# Side-chain changes in a minibinder against a DUF503 domain-containing protein

The binder covered a surface of β-strands and adjoining loops on a DUF503 domain-containing protein from an Omnitrophica bacterium, where aliphatic and aromatic side chains lay alongside acidic ones. All structures and effects on binding described here were computed rather than measured.

Target sequence: MWIGYLEIDLHVPDSGSLKSKRAVLKSIKDRVRSRYNVTVAEFGGEDKWQGSSLALVTVSSDKRMVNSMLDKIVDWFNGLKDVYVLDYRIDFLNE

Starting binder, 72 residues: GLNFLEKKLLKILIMRARKYLKAGDEKRSMRYINLIRDNFPPVYKIAYDAVGPPDSPEKMAQILDKLAELVQ

Modelled complex:
């Protein structure tokens, strides 16, 4: 069993309020969960009105499939019109 | 309880928190501990109640050990 981990840093432009930022991030989390077999957690505690980070996990028996899935997820984030990808990090765990 | 993917995410977050703690990077370690607290509140509460607040490297290690025990 291979676990793929993606940590991704996002910039949320035009989030003049915490409520608007929360709505954008909730939509993104819902959409990525709907499209991919992932679980998603959101980093908090920085009072950043326009920035956020997400941690995602997916699994497969085949490491190449996990790597391909994470690459597709990153491409999906880069295609979003309501945020910018600032950076990301990928890691793998064999269990 | 936690579903399958949530357990795997929790395991990786514990590992990353331990990595930074071992390296002496308490701020980054705490970032992952806080992520666990905010996204897995029931599991975190069990560990917090058993260990106390993670306000030192020793307490941070103890809370991560308890979390690892709970997630198996």
């Amino acid at each position: 069993m291979w676990i793929g981990y993606l940590e991704i840093d996002l910039h949320v432009p035009d989030s003049g309020s915490l409520k608007s930022k929360r709505a954008v991030l909730k939509s993104i989390k819902d959409r990525v969960r709907s499209r991919y077999n992932v679980t998603v957690a959101e980093f908090g505690g920085e009072d950043k009105w326009q920035g956020s980070s997400l941690a995602l996990v997916t699994v497969s028996s085949d490491k190449r499939m996990v790597n391909s899935m994470l690459d597709k997820i990153v491409d999906w984030f880069n295609g979003l019109k309501d945020v910018y990808v600032l950076d990301y990090r990928i890691d793998f765990l064999n269990e | 309880g936690l579903n399958f993917l949530e357990k795997k995410l929790l395991k990786i977050l514990i590992m990353r928190a331990r990595k930074y703690l071992k390296a002496g990077d308490e701020k980054r370690s705490m970032r992952y501990i806080n992520l666990i607290r905010d996204n897995f509140p029931p599991v975190y509460k069990i560990a917090y109640d058993a260990v106390g607040p993670p306000d030192s490297p020793e307490k941070m290690a103890q809370i991560l050990d308890k979390l690892a025990e709970l997630v198996q």

In the starting model, binder helix 1 laid F4, L5 and L9 on a patch that included target T39, V57 and V59. Further along, binder I12, L13 and R16 rested against target Y5, and binder M15 against target L93. Salt bridges joined binder K8 and K11 to target E95, and binder R16 to target E7 and D91. Helix 2 presented R31, Y32, L35 and N39 to the region around target E7, A41, E42 and F43. Each variant was made from, and compared with, the best design so far, called the reference.

(1) In silico, the affinity of the L5E variant fell far below that of the starting design. Binder L5, in helix 1, had nestled among target N37, V38, T39 and V59. With glutamate there, the model could not place the binder reliably, so no new contacts could be assigned. Burying a carboxylate without a compensating charge was probably costly. The starting design remained the reference.

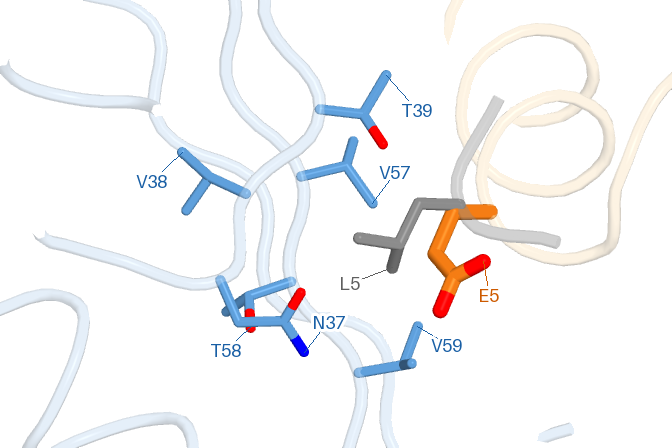
The L5E change near target N37, V38, T39 and V59, with the old side chain in gray, the new one in orange and target residues in blue. These views use one predicted model apiece and draw its polar contacts as dashes; only those that persist from model to model count as bonds in the text.

(2) Predicted binding improved with R16K. In helix 1, the arginine had leaned on target Y5 and formed salt bridges with target E7 and D91. Lysine kept the Y5 contact and the D91 bridge but gave up E7. A slimmer cation may have suited the space beside the tyrosine, although the contacts alone did not explain the gain. R16K was carried forward.

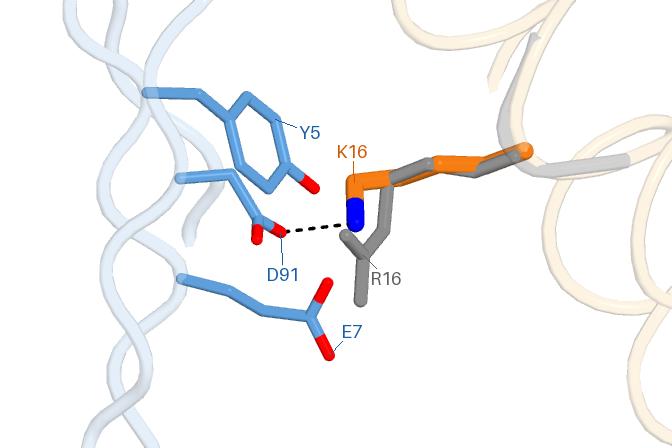
The R16K change with target Y5, E7 and D91.

(3) All told, the I12V variant was predicted to bind the target more strongly. In the reference, this helix 1 isoleucine touched target I3 and Y5, whereas valine touched only Y5. Valine is also nonpolar and β-branched but has one carbon fewer, which may have let the helix sit more comfortably over the ring. R16K/I12V became the reference.

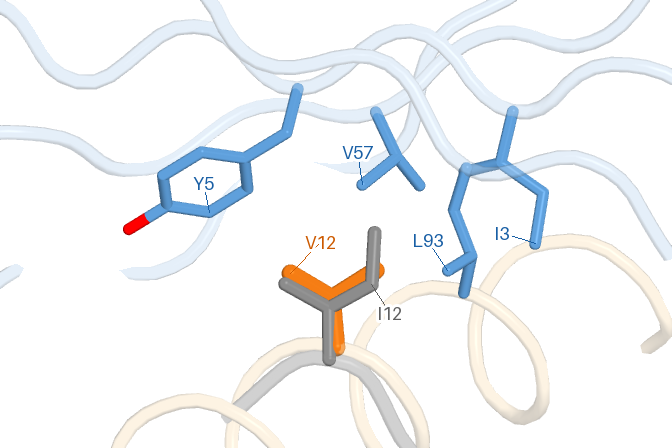
The I12V change with target I3, Y5, V57 and L93.

(4) The computed affinity of the Q62E variant was on par with the reference. Binder position 62 lay in helix 4, and neither glutamine nor glutamate made lasting contact with the target. The added charge was presumably too remote to matter, and the change was not kept.

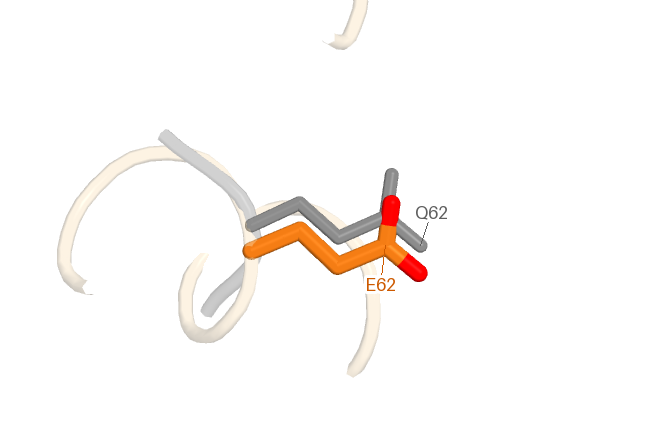
The Q62E change, with no target residue close enough to be drawn.

(5) Modelled binding worsened with R31E. The arginine, in helix 2, had paired with target E7 and lain against target F43. Glutamate held no consistent contact with the target, while elsewhere binder V12 picked up target L93. Placing a negative charge near the acidic E7 plausibly introduced repulsion. The reference kept R31.

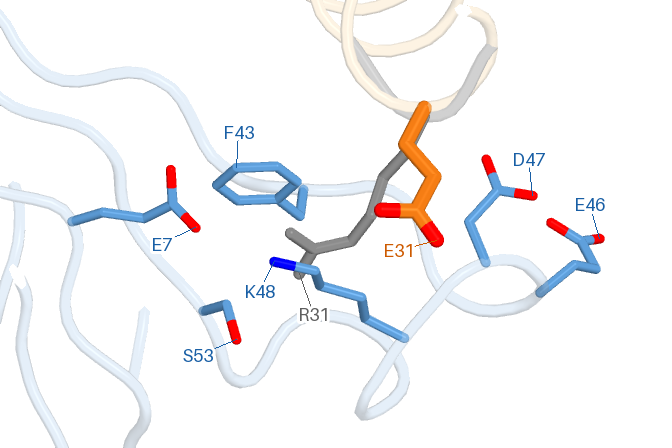
The R31E change with target E7, F43, E46, D47, K48 and S53.

(6) Overall, the R31N variant was expected to bind more weakly. Asparagine made no salt bridge with target E7 and only grazed target F43, on which the arginine had rested. Charge repulsion could not apply to a neutral amide, but the side chain may have been too short to cover this part of the surface. The change was discarded.

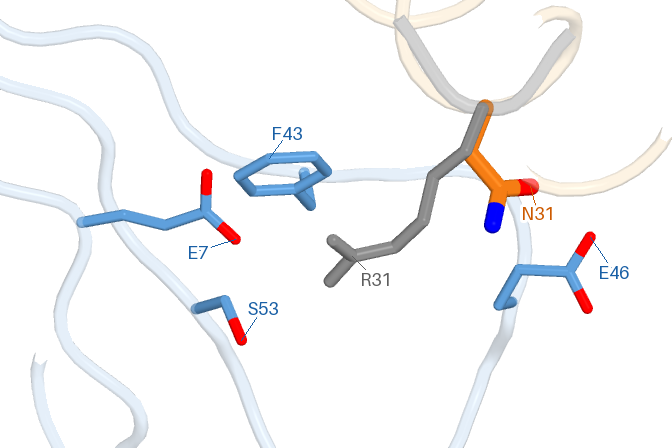
The R31N change with target E7, F43, E46 and S53.

(7) In silico, the affinity of the L5N variant declined steeply relative to the reference. Leucine had been fitted against target N37, V38, T39, T58 and V59, and asparagine replaced all of this packing with a hydrogen bond to N37. Because the two side chains are similar in size, the result suggested that the site depended on nonpolar character. L5 was retained.

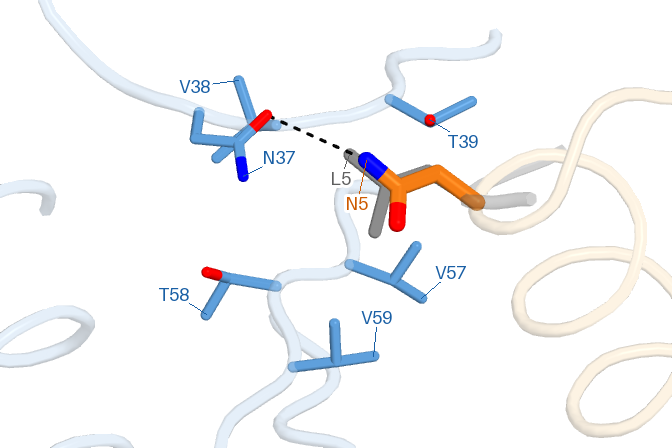
The L5N change with target N37, V38, T39, T58 and V59.

(8) Predicted binding weakened with E6K. Glutamate and lysine alike only brushed target T39 from this helix 1 position, although binder L35 lost its contact with target E42 in the variant. The local contacts did not account for the decline, and an indirect effect of the charge reversal was only a possibility. The reference was unchanged.

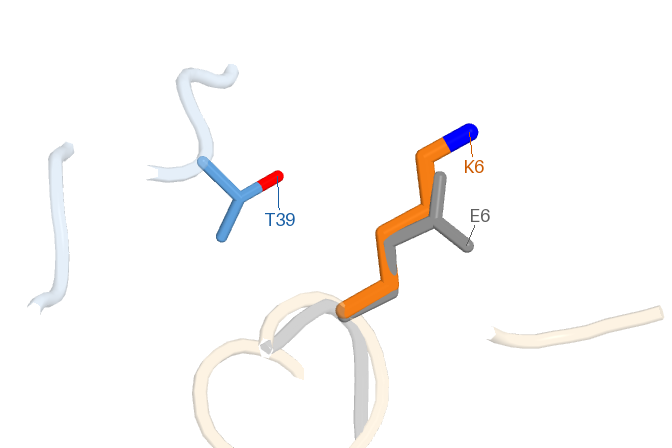
The E6K change with target T39.

(9) On balance, the L5T variant was modelled as binding far more weakly. Threonine formed a hydrogen bond with target T39 in place of leucine's broad packing. The neighbouring binder E6 also gained packing and a backbone hydrogen bond with T39. These additions apparently could not compensate for a smaller, more polar side chain at position 5, and the change was dropped.

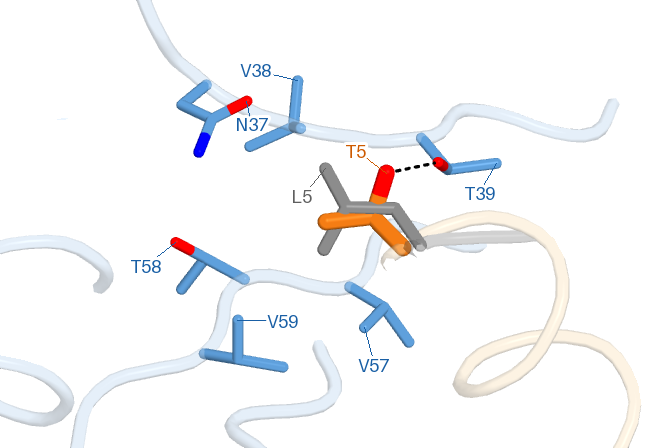
The L5T change with target N37, V38, T39, T58 and V59.

(10) The computed affinity of the L35V variant improved over the reference. In helix 2, leucine had spanned target A41, E42 and F43, whereas valine met only F43. In helix 1, binder L9 gained contact with target V40 and A41, while binder L13 eased away from target Y5. The shorter side chain may have allowed the helices to settle differently, bringing L9 closer to that strand. R16K/I12V/L35V became the reference.

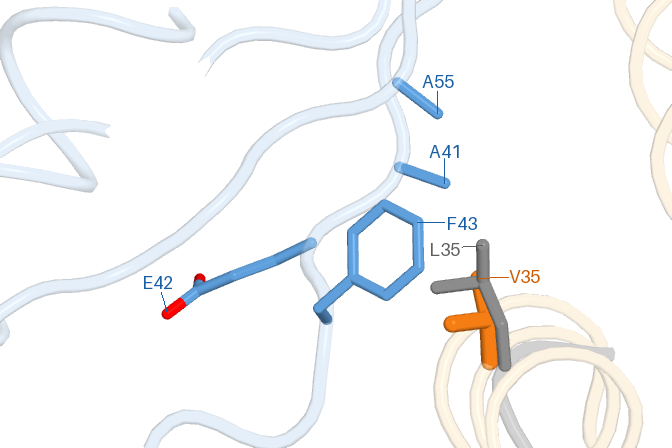
The L35V change with target A41, E42, F43 and A55.

(11) Modelled binding worsened with L13G. This helix 1 leucine had made only glancing contact with target Y5 and A55. Glycine made none that persisted, and binder L9 also lost its hold on Y5. Glycine is a poor helix former and leaves a gap, so it may have loosened the segment that positioned L9. L13 was kept.

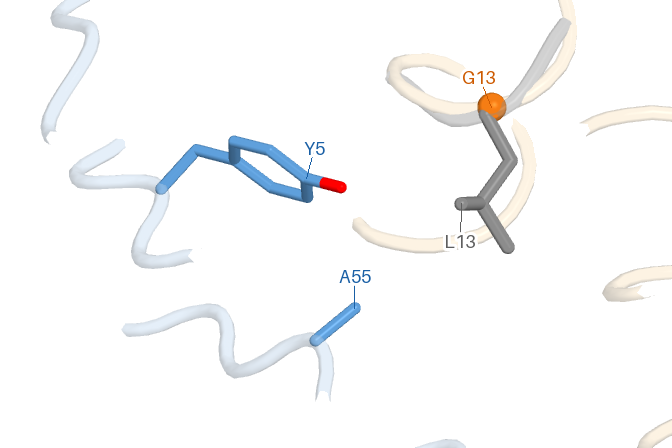
The L13G change with target Y5 and A55.

(12) All told, the V12Y variant was predicted to bind much more weakly. Tyrosine kept valine's contact with target Y5 and added packing and a hydrogen bond with target E7. However, binder L9 and K16 both came off Y5, with L9 gaining target A55, and binder K11 lost its salt bridge to target E95. The bulky ring probably displaced helix 1, costing its neighbours more than it contributed. V12 stayed in the reference.

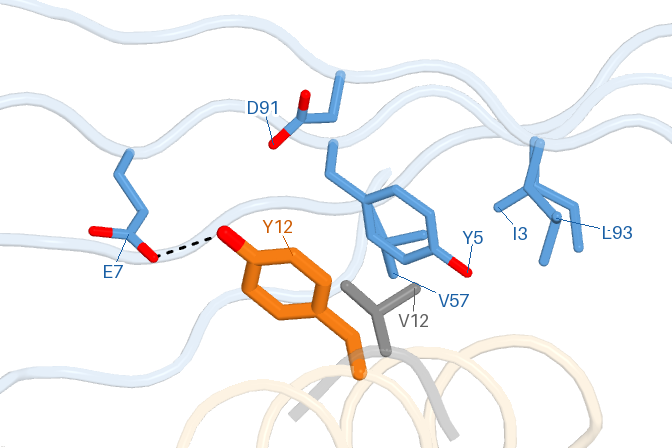
The V12Y change with target I3, Y5, E7, V57, D91 and L93.

(13) In silico, the affinity of the L5W variant dropped far below that of the reference. Tryptophan preserved leucine's contacts with target N37, T58 and V59 but lost those with V38 and T39, and binder K8 newly met target V59. Hydrophobicity alone therefore seemed insufficient, as the large, flat indole probably could not fit where leucine did. The change was not adopted.

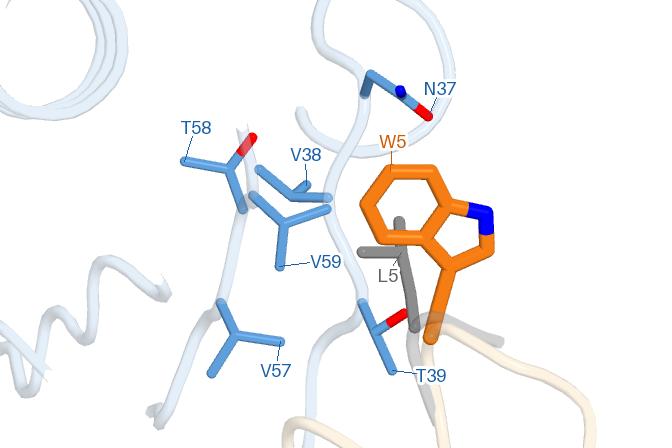
The L5W change with target N37, V38, T39, T58 and V59.

(14) Predicted binding held with R31Q. In the current reference, arginine formed a salt bridge with target E7, lay against target F43 and hydrogen-bonded to target S53. Glutamine merely skimmed F43, which implied that those polar bonds were dispensable. The contacts did not explain why it fared better than asparagine had; its extra length may have helped, but the reference had also acquired L35V in between. R31 was retained.

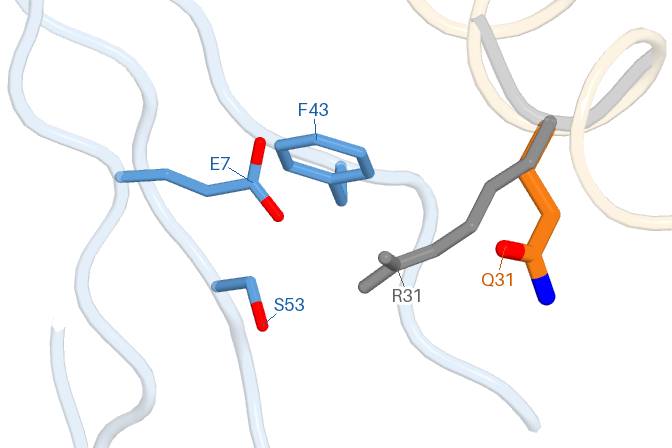
The R31Q change with target E7, F43 and S53.

(15) Overall, the N39K variant was expected to bind about as well as the reference. Both side chains rested on target A41 from helix 2, but the hydrogen bond to the target backbone moved from E42 to V40. Lysine also came near the positively charged target R33, and binder L9 lost contact with target V40 and A41. The new hydrogen bond may have helped offset these drawbacks. The reference kept N39.

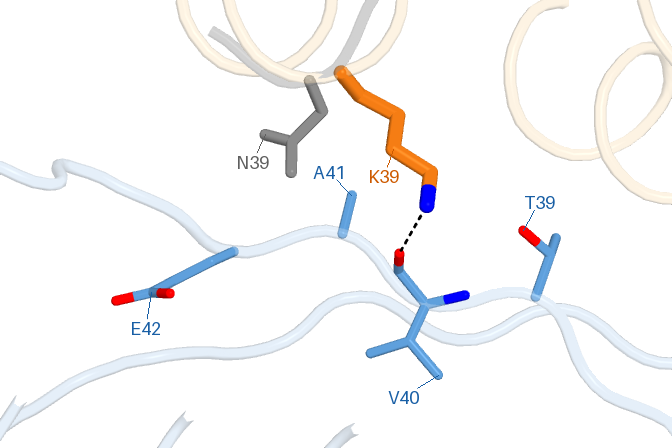
The N39K change with target T39, V40, A41 and E42.

(16) The computed affinity of the R31K variant was level with the reference. Lysine still lay against target F43 but lacked arginine's salt bridge to target E7 and hydrogen bond to target S53. Taken with the other changes at this position, the result suggested that a long side chain without negative charge was sufficient. The change was not carried forward.

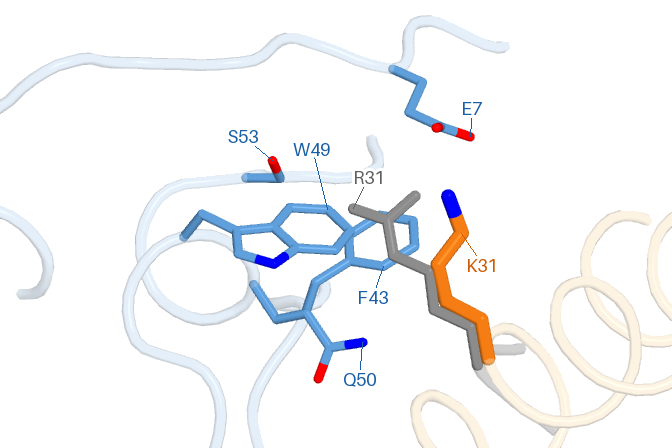
The R31K change with target E7, F43, W49, Q50 and S53.

The best design overall was I12V/R16K/L35V. Its predicted binding was far better than that of the starting design, and its interface was modelled with confidence.

Final binder: GLNFLEKKLLKVLIMKARKYLKAGDEKRSMRYINVIRDNFPPVYKIAYDAVGPPDSPEKMAQILDKLAELVQ

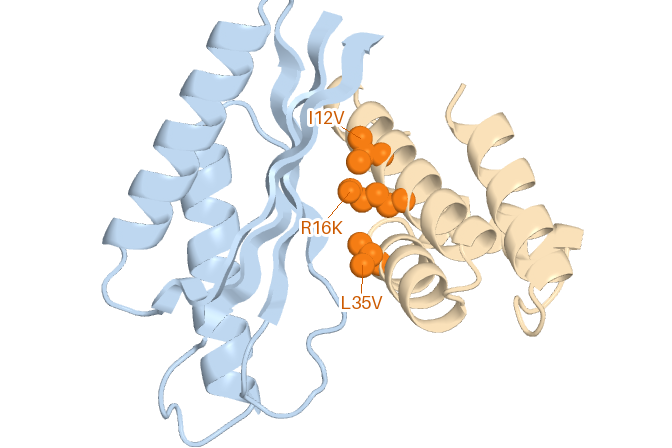
The final complex, with the target in pale blue, the binder in pale orange and the side chains changed by I12V/R16K/L35V as orange spheres.

Against this target, the predictions most clearly favored leucine at binder position 5, seated among target N37, V38, T39, T58 and V59. The acidic, polar and bulky aromatic replacements tried there all caused large predicted losses. Valine was preferred to the larger residues tried at binder position 12, over target Y5, and at position 35, beside target F43. Lysine was preferred to arginine at binder position 16, where it paired with target D91. Binder position 31 accepted arginine, lysine or glutamine, and position 39 accepted asparagine or lysine, each hydrogen-bonded to the target backbone.

The rest of the modelled interface came from the nonpolar binder residues F4, L9 and M15, from binder K8 and K11 paired with target E95, and from binder Y32 against target E7 and F43. These positions were not varied, so their preferences remained untested. Besides replacement of L5, the predictions argued against tyrosine at binder position 12, glycine at 13, lysine at 6, and glutamate or asparagine at 31. In general, they favored aliphatic side chains sized to fit the strands, and a new hydrogen bond did not make up for disturbed packing along helix 1.